Designing a minibinder against a bacterial PaaI family thioesterase

The target is a bacterial PaaI family thioesterase.

Target sequence: MSDKRTGPFWDMIEGRIPAPAAAQLLGWKLLDVDPEAGKIRVQFGGTEQFLNPAGTIQGGLLSAMLDDTMGPAAVAFLGGSRLVQTLELKVNFIRPGKVGLIFGEGRVLHHGRNIMFLEGTLKNPDAEIIATGTATARILPVA

Starting binder sequence: MTLLERARARATDDQWAVIRELADVIEELEREVDEDEELDDEEKQAEREYLAQDLLDAIEFALR

Computed backbone of the complex, before any changes:
């Protein structure tokens, strides 16, 4: 049987290694991935520890959720073993994030040899957009 | 006029900051190619051409 899904990303998804600490903090879970299309769906847990004084999730934490949506899309697109390094992350905040589930949708827009261009969206359980983002990432060499 | 000089003339300050940062990353990769003792001259030239295309792509996305 051909094992086309090897490497740290797939090891994490299949429970062979733990998720990174930042992903655990955010409550990251994979919902769906299409590596060939460069698309991913994930979920996060918004907790009361993330709230700003207005009682909504701090924008920096929403930005971290977007980065943890787009980065895994890139890693999966590359086969699951090549890392990427975020170089630029631009976020638009559209609606307040609330305590509870937050869903991320990410995709690879374009890639060159060394640079990837990514987009992502965060949505609430009613499928309303909370935030959108774009990112540029460096594709790291195979070790 | 270089590609980066033309990009500077057309970019807003915010767009230029992104372009300058990505160009710096590409310049470092070019130095790594130049110093890679496992690449021959044809391989180095091919890698430089990929990096030039990466720069064009970076400028295109930053100006969108």

All structures and binding outcomes here are computed from a model of the interface, not measured.

1. The first substitution is R6K, in helix 1 of the binder, where R6 makes no lasting contact with the target. The predicted outcome for binding is essentially no change, and the starting design remains the running best. The variant cannot be placed reliably on the target, so its contacts offer no explanation, though exchanging one positive side chain for another is chemically mild.

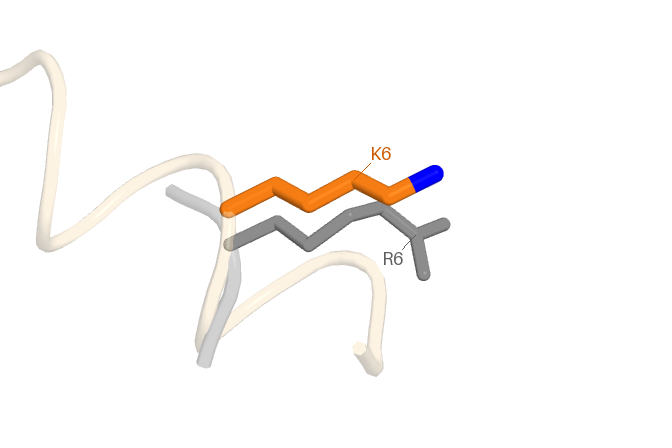
R6K, with the old side chain in gray and the new one in orange; target residues, blue in close-ups, are too distant to be drawn here. These views use one predicted model apiece and draw its polar contacts as dashes; the text goes by what most predictions agree on, which may be fewer bonds.

2. Binder residue L22, in helix 2, rests against target L87 and T136. Carrying L22H, the binder is expected to attach more firmly, and this variant becomes the running best. Histidine keeps both contacts and adds a hydrogen bond to T136. Elsewhere, binder E21 meets target L87, binder E28 forms a salt bridge with target R138, and binder D54 settles against target R113. The likely advantage is that histidine can pack while also offering a polar partner to the threonine, which leucine cannot do.

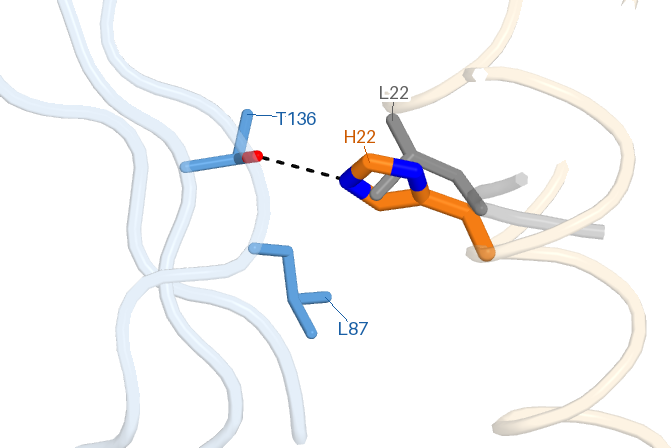
L22H beside target L87 and T136.

3. Consider E21Q together with F61L. Binder E21 lies against target L87, while F61, in helix 3, covers target L109, F117, T134 and T136. The pair is predicted to worsen binding greatly and is not kept. No reliable bound arrangement emerges. A leucine may be too small to replace a ring spanning that much strand surface, but this variant cannot separate the two substitutions.

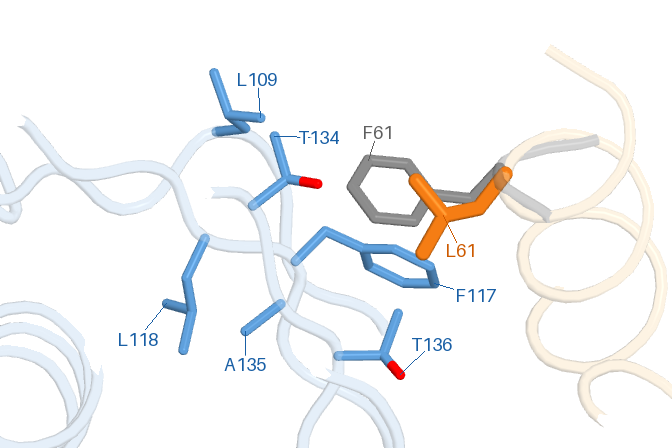
F61L, laid onto the earlier design's pose, with target residues including L109, F117, T134 and T136.

4. E21F and H22F put two phenylalanines in helix 2. Binder E21 touches target L87, and H22 touches L87 and hydrogen-bonds to T136. Against the running best, the predicted advantage goes to the running best. Both new rings contact L87, and F22 also reaches target E88 and T136, but the hydrogen bond is gone. Target R138 also trades its salt bridge with binder E28 for one with E32. Losing the polar partner for T136 is a plausible cost, although neither substitution is tested alone.

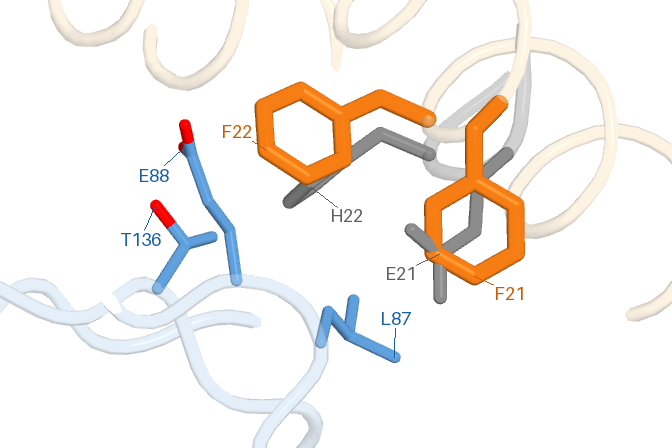
H22F and E21F beside target L87, E88 and T136.

5. Binder D54, in helix 3, sits against target G112, R113, N114 and I115, with hydrogen bonds to the backbone of R113 and N114 and to the N114 side chain. If D54F goes ahead, the running best is predicted to be by far the better binder, so D54 stays. The model finds no dependable placement for the variant. A carboxylate is well suited to accepting hydrogen bonds from a loop's backbone, whereas a phenyl ring cannot replace them and probably crowds the site.

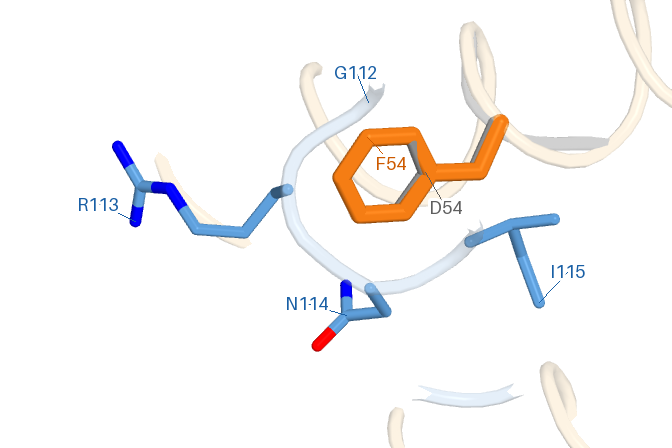
D54F, laid onto the earlier design's pose, with target G112, R113, N114 and I115.

6. Two changes are made to helix 2: V18S and L29I. Binder V18 leans on target E88, and L29 on target N114. The computed outcome is an improvement in binding, and both join L22H in the running best. S18 now hydrogen-bonds to E88, and I29 touches target R138 as well as N114. Binder H22 shifts from target L87 to E88, while R138 leaves binder V25 and E28 and forms a salt bridge with E32. A hydroxyl plausibly suits the charged E88 better than valine does, but either substitution could be responsible for the gain.

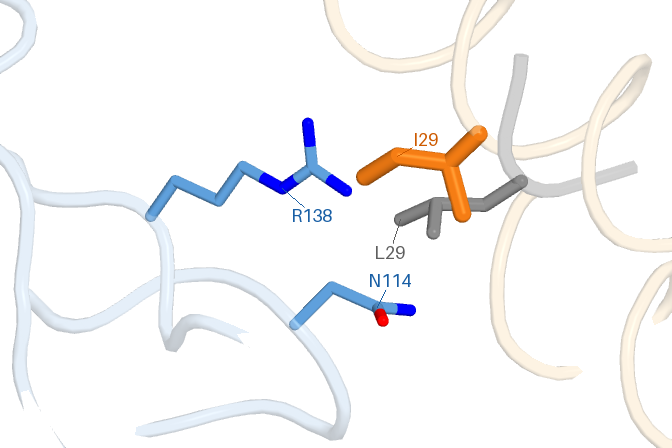
L29I beside target N114 and R138.

7. Binder E47, in helix 3, forms a salt bridge with target R113, and the terminal R64 only grazes target T134. With both charges reversed by E47R and R64E, the binder is expected to attach far less firmly, and the running best stands. The variant's position on the target is uncertain. Placing an arginine opposite R113 probably turns attraction into repulsion, though R64E may contribute too.

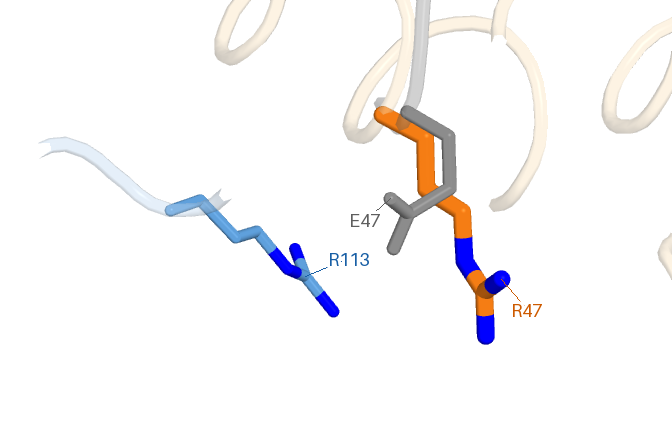
E47R beside target R113.

8. Consider L51M and F61Y, both in helix 3. Binder L51 just brushes target N114, and F61 lies across target L109, F117, T134 and T136. The pair leaves predicted binding about where it is and is not carried forward. M51 remains marginal. Y61 keeps its packing with F117 and T136 and hydrogen-bonds to T134 but loses L109, while binder V25 regains target R138. The site appears to tolerate another aromatic ring, perhaps because the new bond offsets the lost packing.

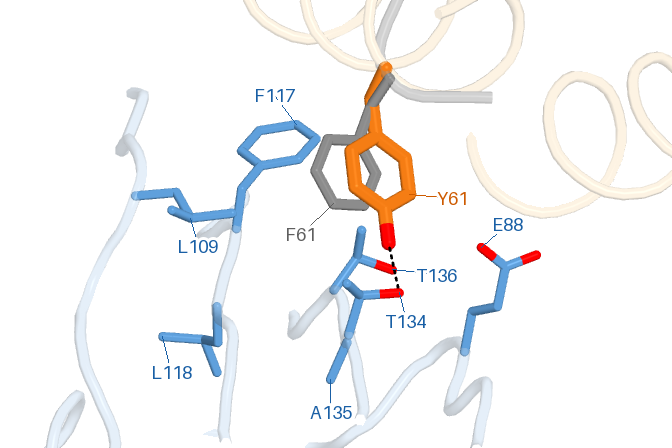
F61Y with target residues including L109, F117, T134 and T136.

9. The next variant combines R6K and E21F. Binder R6 has no regular partner on the target, and E21 rests on target L87. Against the running best, the predicted advantage goes to the variant, and both substitutions are kept. K6 stays out of contact, and F21 packs against the same L87. Since R6K alone is neutral in variant 1, E21F is the likelier cause, although it is never isolated. A nonpolar ring should suit leucine better than a charged glutamate does, which also points toward H22F as the difficulty in variant 4.

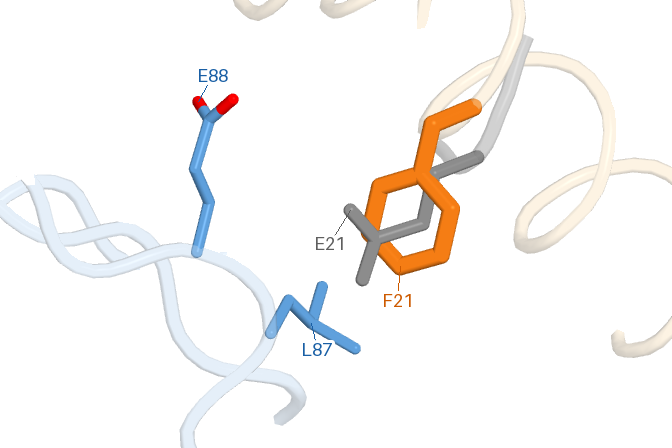
E21F beside target L87 and E88.

10. Binder D24 lies in helix 2 and has no consistent contact with the target. If D24E goes ahead, the running best is expected to be roughly matched, so it stays as it is. E24 finds no partner either. The same charge on a slightly longer side chain presumably makes little difference away from the interface.

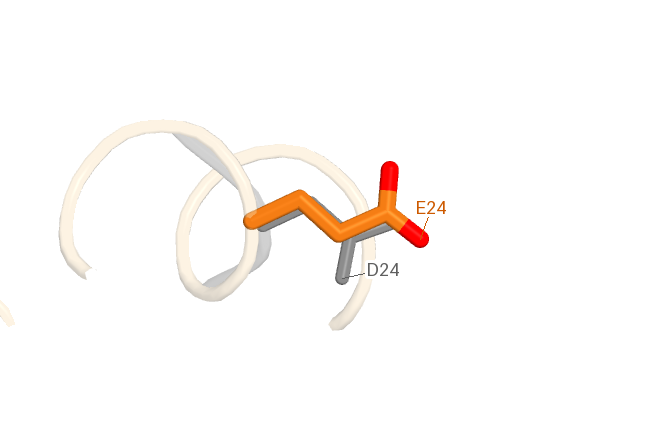
D24E, with no target residue near enough to be drawn.

11. A change is made to helix 3: I59V, at a position that does not steadily touch the target. The modelled outcome for binding is no appreciable change, and I59 is retained. Valine likewise makes no contact, so trimming one carbon here seems to remove nothing the interface uses.

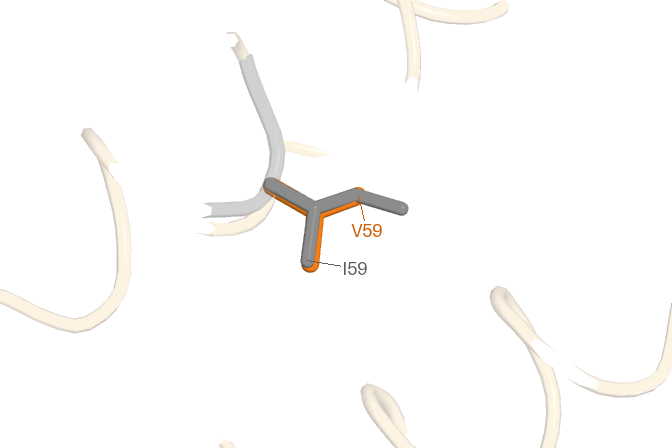
I59V, with no target residue close enough to show.

12. Binder E38, in a loop, and L56, in helix 3, both lack stable target contacts. Carrying E38S and L56E, the binder is predicted to attach about as firmly as before, and neither is adopted. The new side chains also stay clear of the target. One negative charge is removed and another added, apparently at places that matter little to the interface.

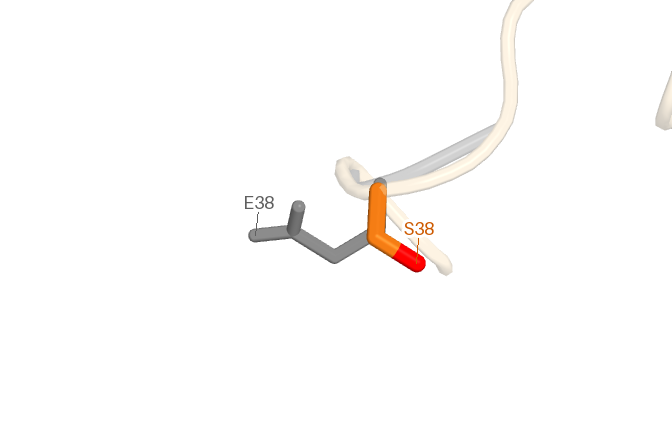
E38S, with no target residue within drawing range.

13. Consider L56E alone, replacing the same noncontacting leucine. It tends to leave computed binding unchanged, and the running best stands. E56 does not engage the target. Together with variant 12, this suggests that both substitutions are close to neutral, with no large effect of one hiding an opposite effect of the other.

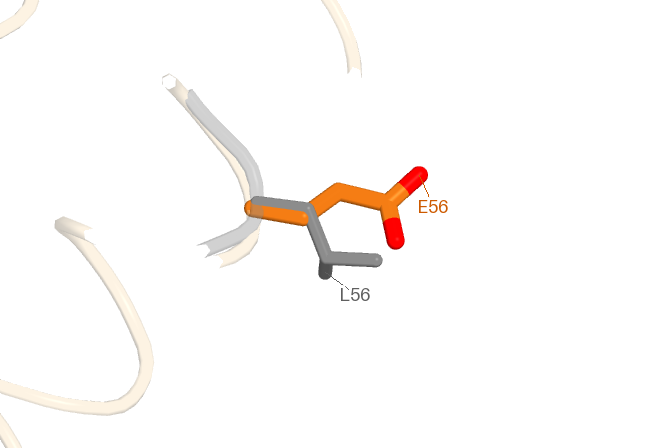
L56E, with no target residue nearby to draw.

14. R20Q removes a positive charge from helix 2, where binder R20 has no persistent target contact. In predicted binding, variant and running best roughly tie, so R20 stays. Glutamine makes no contact either. Adjacent residues in a helix point about 100 degrees apart, which probably explains how position 20 can matter so little beside the contacting positions 21 and 22.

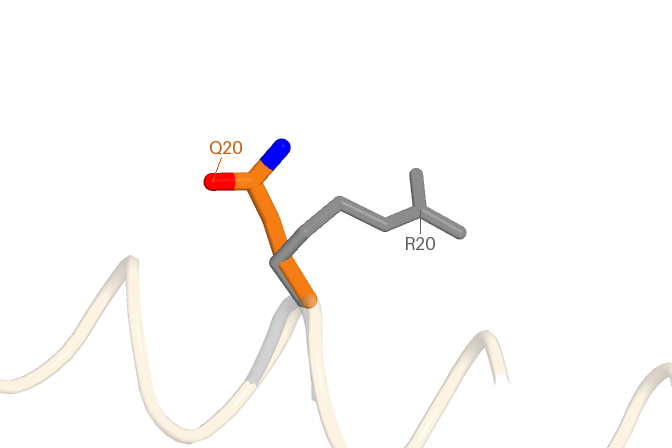
R20Q, with the target's residues too far away to appear.

15. Binder L51 makes only glancing contact with target N114, while F61 spans target L109, F117, T134 and T136. If L51N and F61L go ahead, the running best is expected to remain much the better binder. N51 gains a hydrogen bond to N114, but binder D54 loses its bond to that side chain and its packing with N114 and target I115, touching target G112 and R113 instead. Binder I26 picks up I115, and L61 retains only F117. The loss may come from disturbing D54, shrinking residue 61, or both; notably, both variants containing F61L fare very poorly.

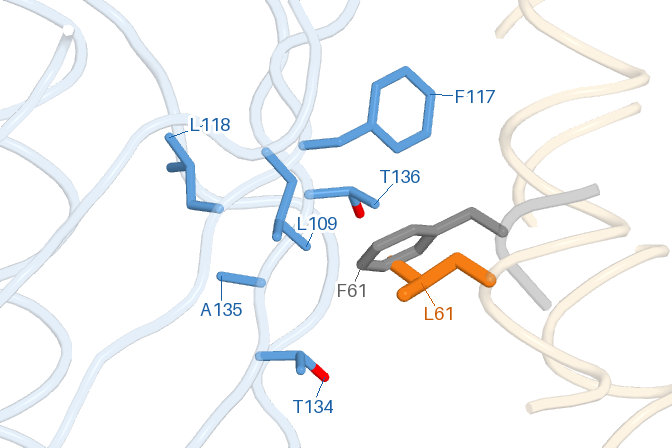
F61L with target residues including L109, F117, T134 and T136.

16. A single change is made to the binder: D54N. The aspartate hydrogen-bonds to the backbone of target R113 and N114 and to the N114 side chain, and packs with N114 and I115. The predicted outcome is a large decline in binding, and D54 is kept. N54 only skims target G112 through I115 and makes none of those bonds. New contacts from binder I26, Y50 and L51 to target I115, R113 and N114, respectively, do not compensate. Because asparagine is nearly the size of aspartate, the loop probably needs the charged carboxylate with its two accepting oxygens.

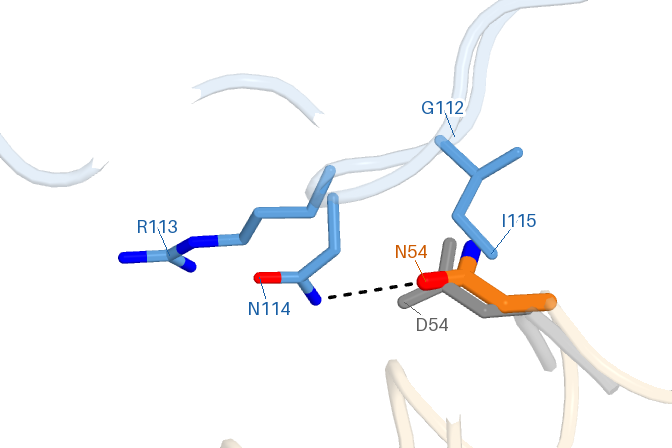
D54N beside target G112, R113, N114 and I115.

17. Binder F21 rests on target L87, and D54 hydrogen-bonds to the target loop at R113 and N114. Carrying F21H and D54T, the binder is expected to attach far less firmly, so neither is retained. H21 still contacts L87 and adds a hydrogen bond to its backbone, binder I26 reaches target I115, and binder E28 pairs with target R138. T54, however, keeps only the packing with I115. The missing loop bonds are the likely cause, in line with variants 5 and 16, although a cost from F21H cannot be excluded.

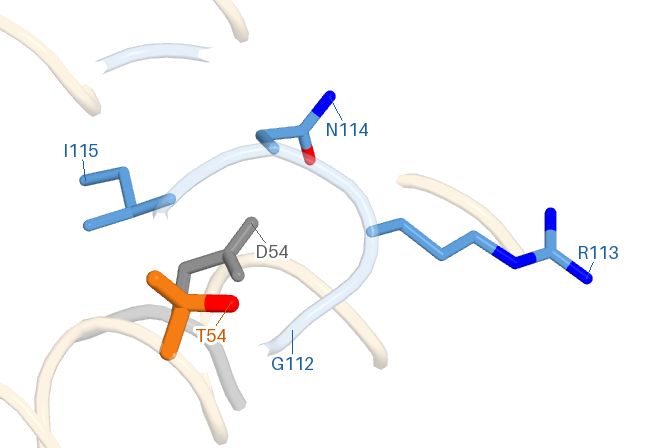
D54T beside target G112, R113, N114 and I115.

18. Consider E47D with Y50E. Both binder positions face target R113, E47 through a salt bridge and Y50 through packing. The pair tends to worsen predicted binding and is set aside. D47 keeps the salt bridge and E50 still lies against R113, so the contacts alone do not explain the decline. The shorter aspartate may reach less comfortably, or glutamate may cover the arginine less well than a flat ring does.

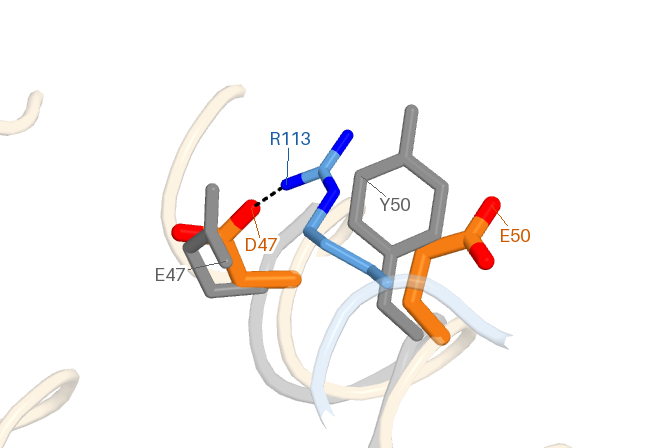
E47D and Y50E beside target R113.

19. E32D and F61M alter both contacting helices. Binder E32 forms a salt bridge with target R138, and F61 covers target L109, F117, T134 and T136. Compared for predicted binding, the running best has the advantage and is retained. D32 scarcely reaches R138, and M61 touches only F117. A shortened acid and a missing ring each offer a reasonable explanation, and their shares cannot be separated.

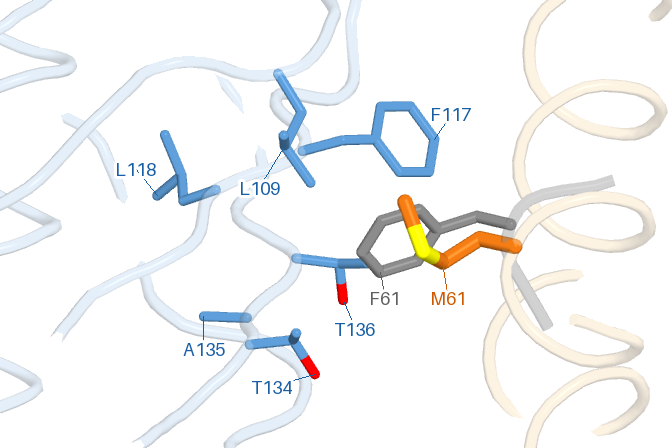
F61M with target residues including L109, F117, T134 and T136.

The best design overall is variant 9, which carries R6K, V18S, E21F, L22H and L29I. It is predicted to bind far better than the starting design, and its interface is modelled with confidence.

Final binder sequence: MTLLEKARARATDDQWASIRFHADVIEEIEREVDEDEELDDEEKQAEREYLAQDLLDAIEFALR

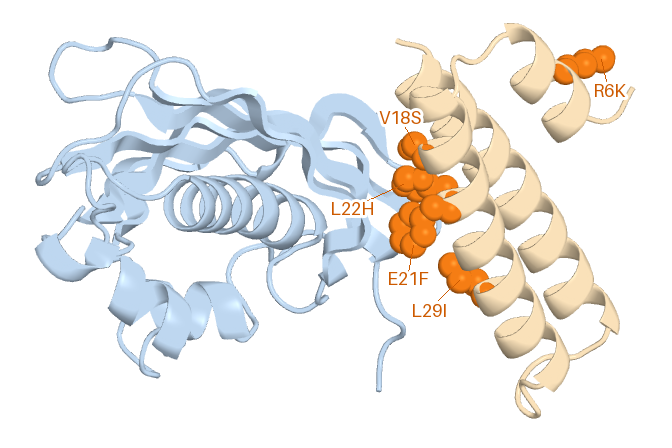
The final complex, with the target in pale blue, the binder in pale orange and the side chains that differ from the start as orange spheres.

Against this target, the predictions favor a binder that lays two helices over the strand surface and its adjoining loop. On helix 3, the clearest preference is for aspartate at position 54, hydrogen-bonded to target R113 and N114. Position 61 appears to need an aromatic ring over target F117 and its neighbors, with phenylalanine retained and tyrosine apparently tolerated. Binder E47 and Y50 supply an acid and a ring for target R113, although the evidence for each comes from paired substitutions. Binder D57 contacts target H110 and F117, but its importance is untested.

On helix 2, the predictions favor histidine at 22, where it both packs and hydrogen-bonds to target T136. With less certainty about individual credit, they favor phenylalanine at 21 against target L87, serine at 18 for target E88, isoleucine at 29 against target N114 and R138, and an acid at 32 long enough to reach R138. Binder V25 also touches L87 and is never varied.

The predictions argue against replacing binder D54, even with asparagine. They also caution against an aliphatic side chain at 61, a positive charge facing target R113, and giving up the hydrogen bond at 22. The substitutions tried at the noncontacting positions 6, 20, 24, 38, 56 and 59 show no predicted benefit of their own, so the more promising changes are those that match a contacting side chain to the chemistry of the target residue it faces.